Shaping a minibinder for polyketide synthase Pks2

An exposed leucine, a hydrophobic side chain on a helix that also bears glutamates and arginines, marks this site on the polyketide synthase Pks2 from Actinomycetes. The binder is a helical minibinder of 85 residues. All structures and binding effects described here are computed, and none is measured.

Target sequence: MFSSSNGSGTSKFRVELNELPRDEWPARLRQLVAEQVSLILRRTVDPDRPLPEYGLDSLGALELRTRIETETGIRLAPKNVSATVRGLADHLYEQLAPDDAPAAALSSQ

Starting design: PSREELRRLVEELRRFYEAGSPEEAYRALREFARRAGEEEVYRAYESLPPRAIIRILESEVEFFDQPEKRREVLSEAREIVRRAQ

Modelled complex:
């Protein structure tokens, strides 16, 4: 029997993302988030409209977080989750393309 | 937050809940969330009955590195909420 699929800490999404040029990452992340939202709300949503306006409740918000962690294999940073598909995707992009090394290299500032 | 920090939170919330002090439990949860920088995530818990909150947080400790298992607990928590209404 499979000991829990290979997806518990690594995902097909991360493989697909790494094969894309970095400038295509924001759109792919928006697609991922929109897909997970649609699975919870059972409808498509405007990426700029606040998710609570579609009826996303407290448990739904927690479920969205865990679905994204499952799909991406990363734990979301302790930061306010955006209320929109676009905002959450932008947050994910910032987390996947960290600026910690450039910030450290900016010590000449 | 670390697994150990979450374990301590769960123990504190259970203590307040068992003592009949739910307001102290919510205060402890908000303080934990502020310290961790996750106030918006934990604010969602304020609408949940104590049993659901504790069950979800216990799963964060038990399944710290297994998000799919934690998601299954959220489905269980939704049923707890439905029965409490």
């Amino acid at each position: 029997m499979f000991s829990s699929s290979n997806g518990s800490g690594t995902s097909k999404f991360r493989v697909e993302l790494n094969e894309l040029p970095r400038d295509e990452w924001p759109a792919r992340l928006r697609q991922l988030v929109a897909e997970q939202v649609s699975l919870i709300l059972r409808r498509t949503v405007d990426p700029d409209r606040p998710l609570p306006e579609y009826g996303l409740d407290s448990l739904g918000a927690l479920e969205l977080r865990t679905r994204i962690e499952t799909e991406t294999g990363i734990r979301l940073a302790p930061k306010n989750v955006s209320a929109t598909v676009r905002g959450l995707a932008d947050h994910l992009y910032e987390q996947l393309a960290p600026d910690d090394a450039p910030a450290a290299a900016l010590s000449s500032q | 937050p670390s697994r150990e920090e979450l374990r301590r939170l769960v123990e504190e919330l259970r203590r307040f809940y068992e003592a009949g002090s739910p307001e102290e439990a919510y205060r402890a949860l908000r303080e934990f969330a502020r310290r961790a920088g996750e106030e918006e995530v934990y604010r969602a818990y304020e609408s949940l009955p104590p049993r659901a909150i504790i069950r979800i947080l216990e799963s964060e400790v038990e399944f710290f590195d297994q998000p799919e298992k934690r998601r299954e607990v959220l489905s269980e928590a939704r049923e707890i909420v439905r029965r409490a209404q």

That leucine is the target's Leu59. Each variant is made from the best design so far and compared with it.

What does A44S+D65E do to the starting design? It ranks lower. Binder Ala44 rests against target Ser58 and shares a backbone hydrogen bond with it, while Asp65, in a binder loop, has no steady partner. The variant cannot be placed reliably on the target, so neither substitution can be singled out.

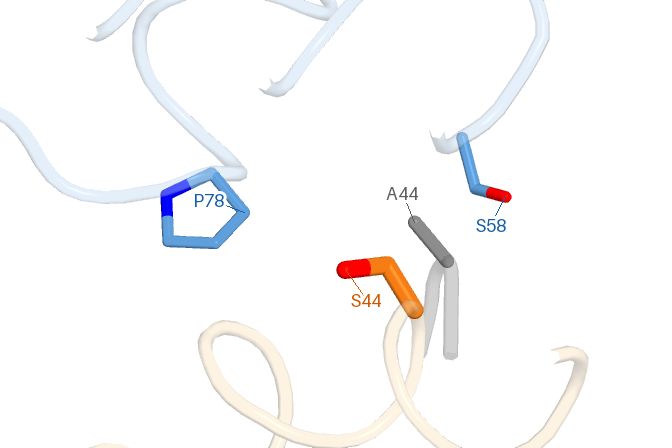
A44S beside target Ser58 and Pro78, with the old side chain gray, the new one orange and target residues blue. Each close-up shows one of several predicted models, with close polar atoms joined by dashes; the text follows the consensus of the predictions, so the two can differ.

How about A44I+E68G? This pair is predicted to diminish binding. The modelled complex is uncertain, but branched isoleucine might crowd target Ser58. Glycine could also loosen the binder's fifth helix, where Glu68 only grazes target Thr70.

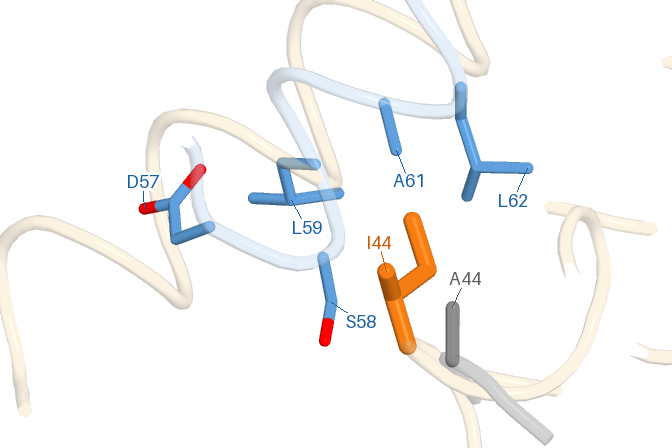
A44I laid onto the earlier design's pose, near target Ser58, Leu59 and Leu62.

What follows from R70E+L74E? The variant ranks lower. Binder Arg70 forms a salt bridge with target Glu69, and binder Leu74 lies against target Leu62 and Glu63. No dependable arrangement emerges, plausibly because both new glutamates would face acidic residues.

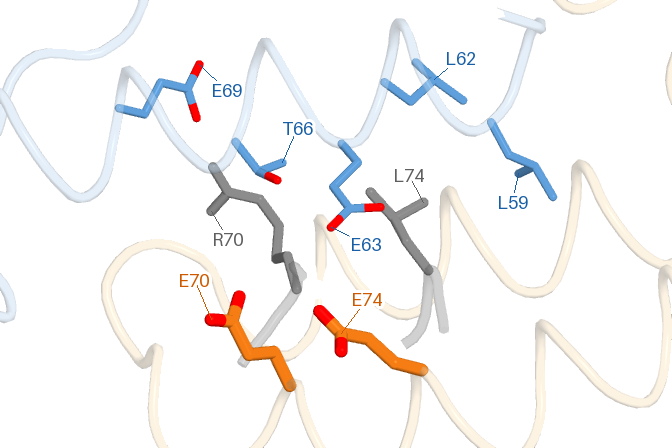
R70E+L74E laid onto the earlier design's pose, near target Leu62, Glu63 and Glu69.

Where does I56Y+L74K land? It ranks lower than the starting design. Binder Ile56 and Leu74 both touch target Leu62. A bulky ring and a charged amine may suit that hydrophobic spot poorly, though the variant's placement is too uncertain to tell.

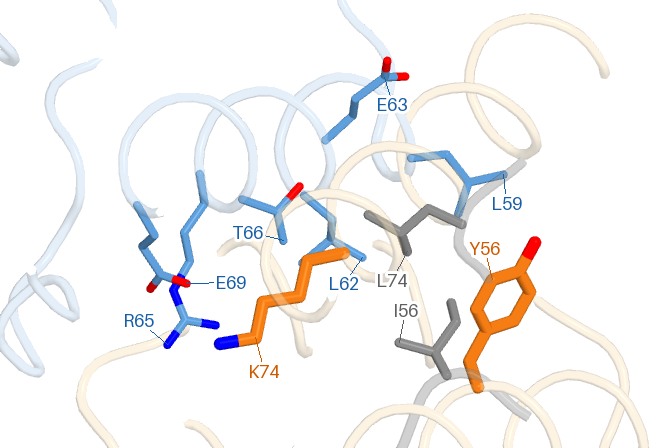
I56Y+L74K laid onto the earlier design's pose, near target Leu62, Glu63 and Arg65.

What happens with F64P? It ranks far higher and becomes the best design so far. Phe64, in the loop before the binder's fifth helix, leans on target Arg75, whereas proline only brushes target Glu69 and Arg75. Binder Glu40 and Ala44 also lose their packing against target Asn80 and Ser58, respectively, and binder Glu60 loses its salt bridge to target Arg65. These losses do not explain the gain; proline may stiffen the loop in a useful shape.

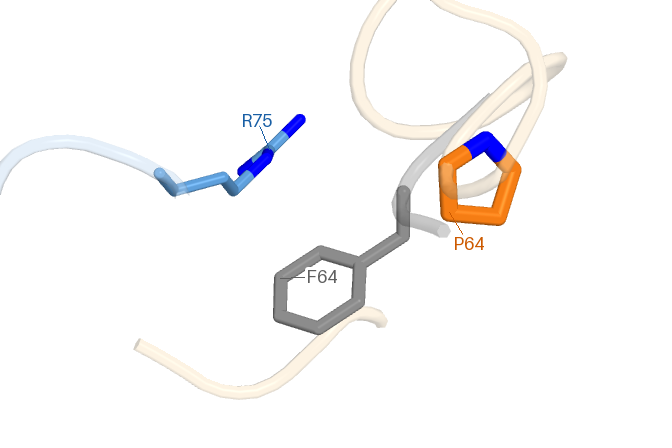
F64P beside target Arg75.

With Pro64 in place, how does A77I fare? It is predicted to diminish binding. In the fifth helix, alanine skims target Leu59, and isoleucine skims Leu62 as well. Salt bridges form from binder Glu60 to target Arg65 and from binder Arg78 to target Glu63. However, binder Tyr45 comes away from target Leu62, and binder Arg71 from target Glu63 and Arg67, and the lost packing may outweigh the new charge pairs.

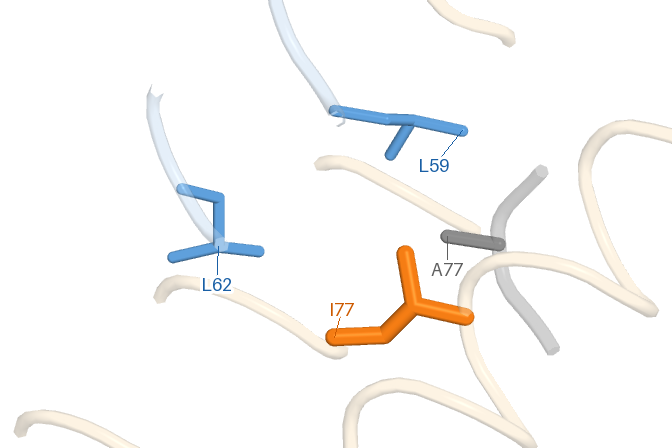
A77I beside target Leu59 and Leu62.

What is the effect of A44T+L48R? The variant ranks far lower. Binder Leu48 covers target Leu59 from a loop, and binder Ala44 now sits lightly against target Ser58. Putting a charge against the leucine is a plausible cost, but without a trustworthy model of the complex, threonine cannot be ruled out.

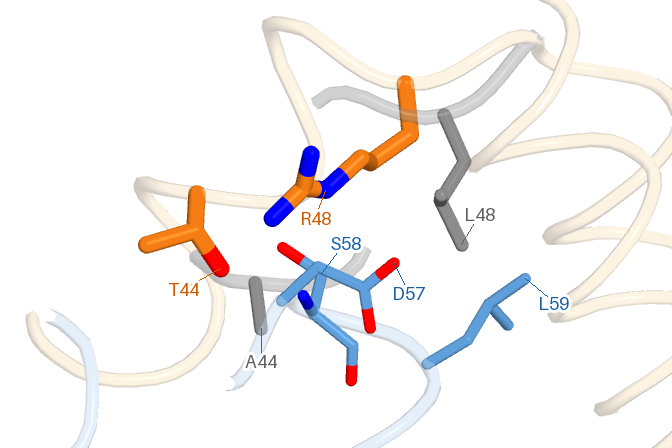
A44T+L48R laid onto the earlier design's pose, near target Asp57, Ser58 and Leu59.

And P67E+R70D? These substitutions are predicted to diminish binding sharply. Binder Pro67 nestles against target Glu69 and Thr70, beside the salt bridge from binder Arg70. The variant finds no clear seat, perhaps because it removes that bridge and brings more negative charge toward target Glu69.

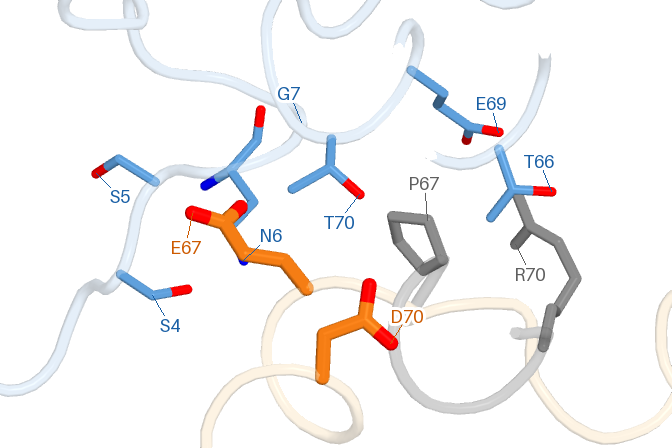
P67E+R70D laid onto the earlier design's pose, near target Thr66, Glu69 and Thr70.

How does R71L+S75R compare? It is predicted to boost binding, and both substitutions are carried forward. Binder Arg71 lies against target Glu63 and Arg67, close to the latter's positive charge. Leucine keeps that packing, adds target Thr66 and removes the like-charge pairing. Binder Ser75 has no steady contact, and its replacement puts a new positive charge near target Arg67. Leucine therefore looks the likelier contributor, though no variant separates the two.

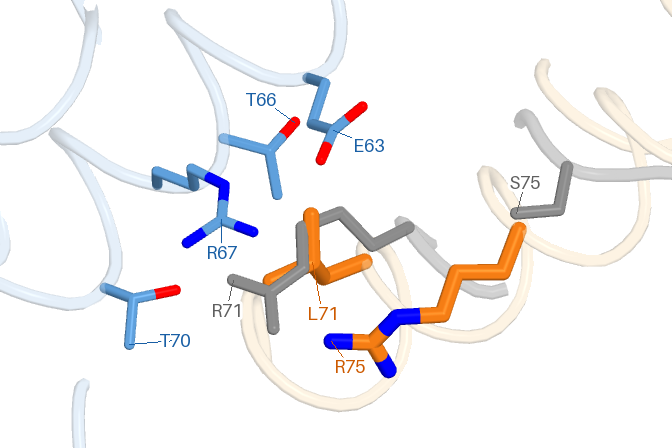
R71L+S75R beside target Glu63, Thr66, Arg67 and Thr70.

What does A44S do alone? It ranks about level, and alanine stays. Either residue makes the backbone hydrogen bond to target Ser58, so the hydroxyl seems to add little. Binder Glu68 loses its packing against target Thr70 at no evident cost. This hints that D65E hurt the earlier A44S+D65E pair, although the surrounding design has since changed.

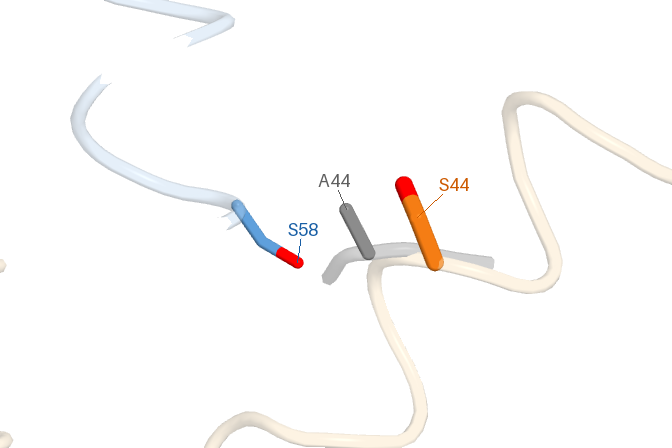
A44S beside target Ser58.

Where does A77I stand now that the binder carries Leu71 and Arg75? Again it ranks lower. Isoleucine settles against target Leu59, which alanine hardly reaches, so the contacts do not account for the drop.

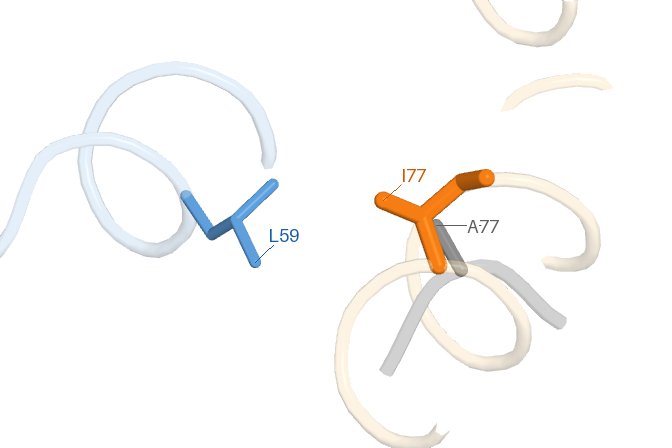
A77I beside target Leu59.

What comes of V41Q+A77I? The pair ranks higher and becomes the best design so far. In the binder's third helix, Val41 just grazes target Arg65, whereas the longer glutamine lies against target Pro78. Binder Ile77 again meets target Leu59. Elsewhere, binder Ile56 takes over from Tyr45 against target Leu62, binder Arg78 shifts its salt bridge from target Asp57 to Glu63, and binder Glu68 loses its packing against target Thr70. Since A77I alone ranks lower in the same design, Gln41 makes the difference, perhaps through its reach to the proline. Whether it needs Ile77 is untested.

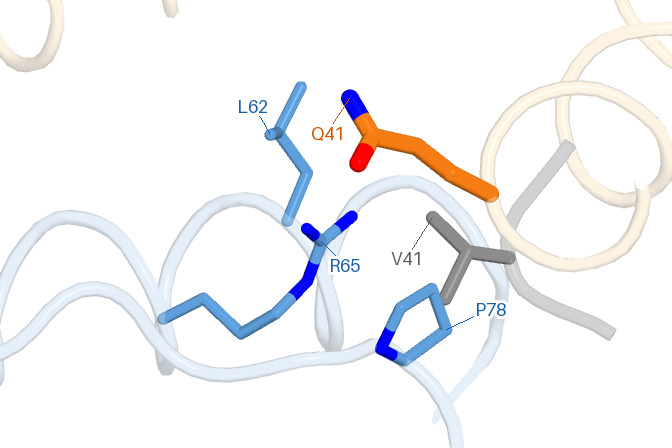
V41Q beside target Leu62, Arg65 and Pro78.

How does the design respond to R78N? It ranks far lower. Asparagine still touches target Leu59, but the salt bridge to target Glu63 becomes a hydrogen bond. Arginine's charge and length probably matter here, and a short neutral amide supplies neither.

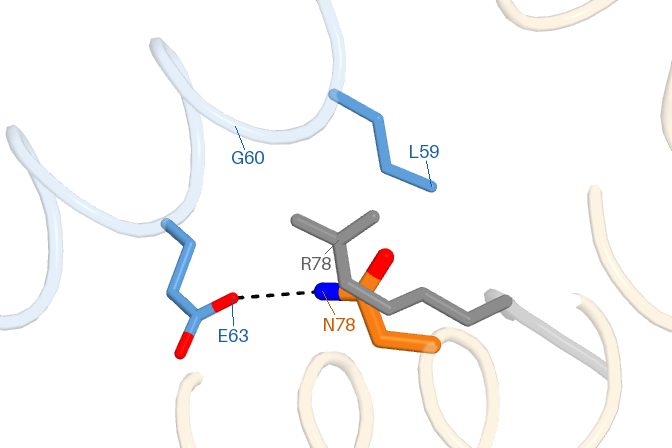
R78N beside target Leu59, Gly60 and Glu63.

What about E60V+L74R? This variant is predicted to diminish binding greatly. Binder Glu60, in the fourth helix, now forms a salt bridge with target Arg75, which valine cannot do. Binder Leu74 gives way to a charged side chain beside target Leu62. Either could be responsible, and the modelled complex is too doubtful to decide between them.

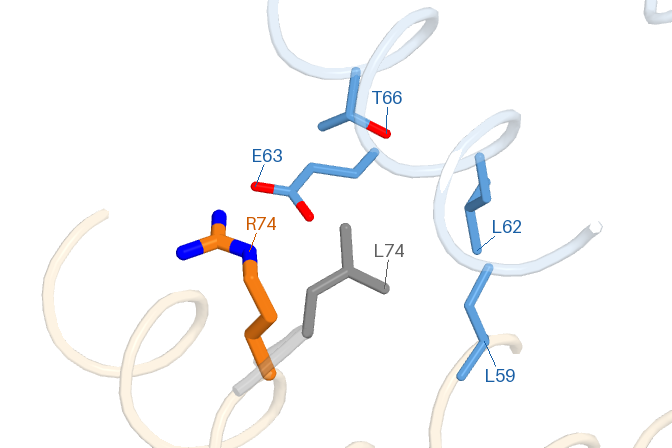
L74R beside target Leu59, Leu62, Glu63 and Thr66.

Where does Q41I+R70Y rank? Far lower than the best design so far. It replaces both the glutamine that meets target Pro78 and the arginine that pairs with target Glu69. No convincing bound arrangement results; isoleucine may lack the reach, and tyrosine has no positive charge to offer.

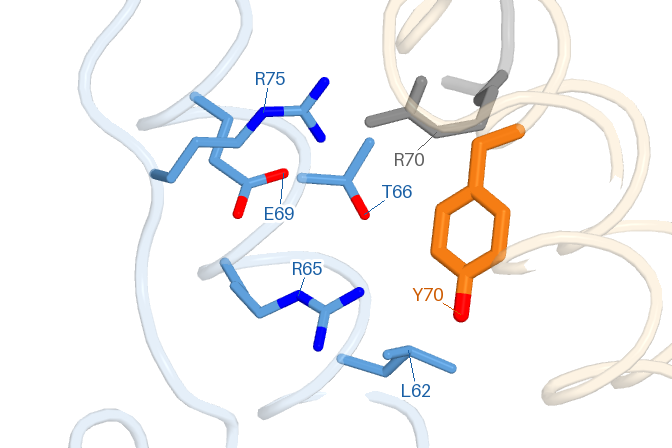
R70Y beside target Arg65, Thr66, Glu69 and Arg75.

And how does S47A+R70Y do? It too ranks far lower. Binder Ser47 makes only glancing contact with target Ser58, and the variant's position on the target is unresolved. Suspicion falls on the loss of the salt bridge to target Glu69, shared with the previous variant, although R70Y is never tested alone.

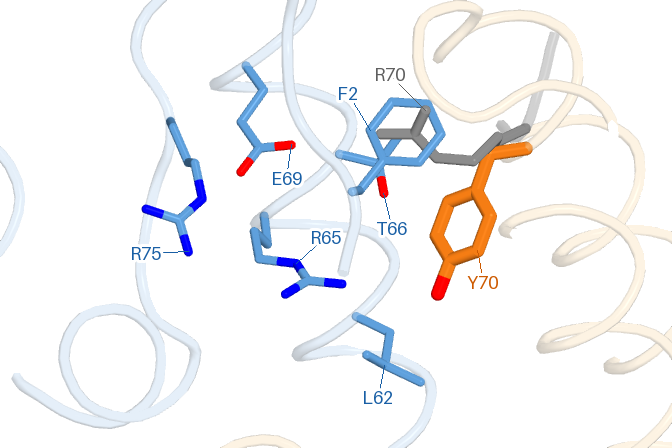
R70Y with target Phe2, Arg65, Glu69 and Arg75.

The best design overall carries V41Q+F64P+R71L+S75R+A77I. It ranks far higher than the starting design, and its interface is predicted with confidence.

Final design: PSREELRRLVEELRRFYEAGSPEEAYRALREFARRAGEEEQYRAYESLPPRAIIRILESEVEFPDQPEKRLEVLREIREIVRRAQ

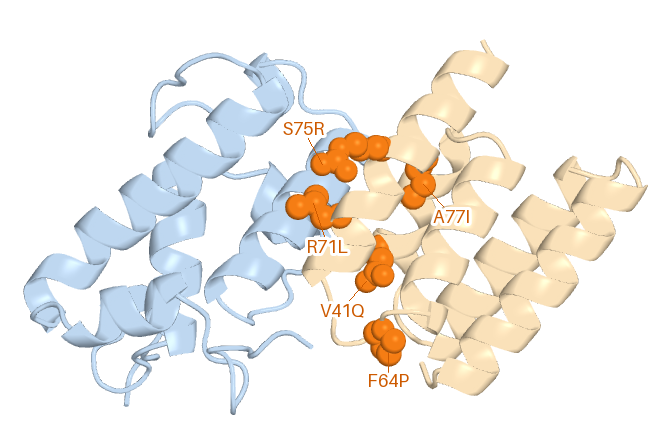
The whole final complex, with the target pale blue, the binder pale orange and side chains that differ from the start as orange spheres.

So what does this target want from a binder? The predictions favor hydrophobic cover for its exposed helix: binder Leu48, Ile77 and Val81 around target Leu59, binder Ile56 and Leu74 against target Leu62, and binder Leu71 along target Glu63, Thr66 and Arg67. Around that patch they favor complementary charges, with binder Arg78 facing target Glu63, binder Arg70 facing target Glu69 and binder Glu60 facing target Arg75. They also favor proline at binder position 64 and, at position 41, a glutamine that reaches target Pro78.

The clearest thing to avoid is trading binder Arg78 for a short neutral side chain. Paired substitutions also argue against charges at binder positions 48 and 74, branched residues at 44, and giving up Arg70. Extra packing is not enough in itself, since binder Ile77 appears in a higher-ranking design only alongside Gln41.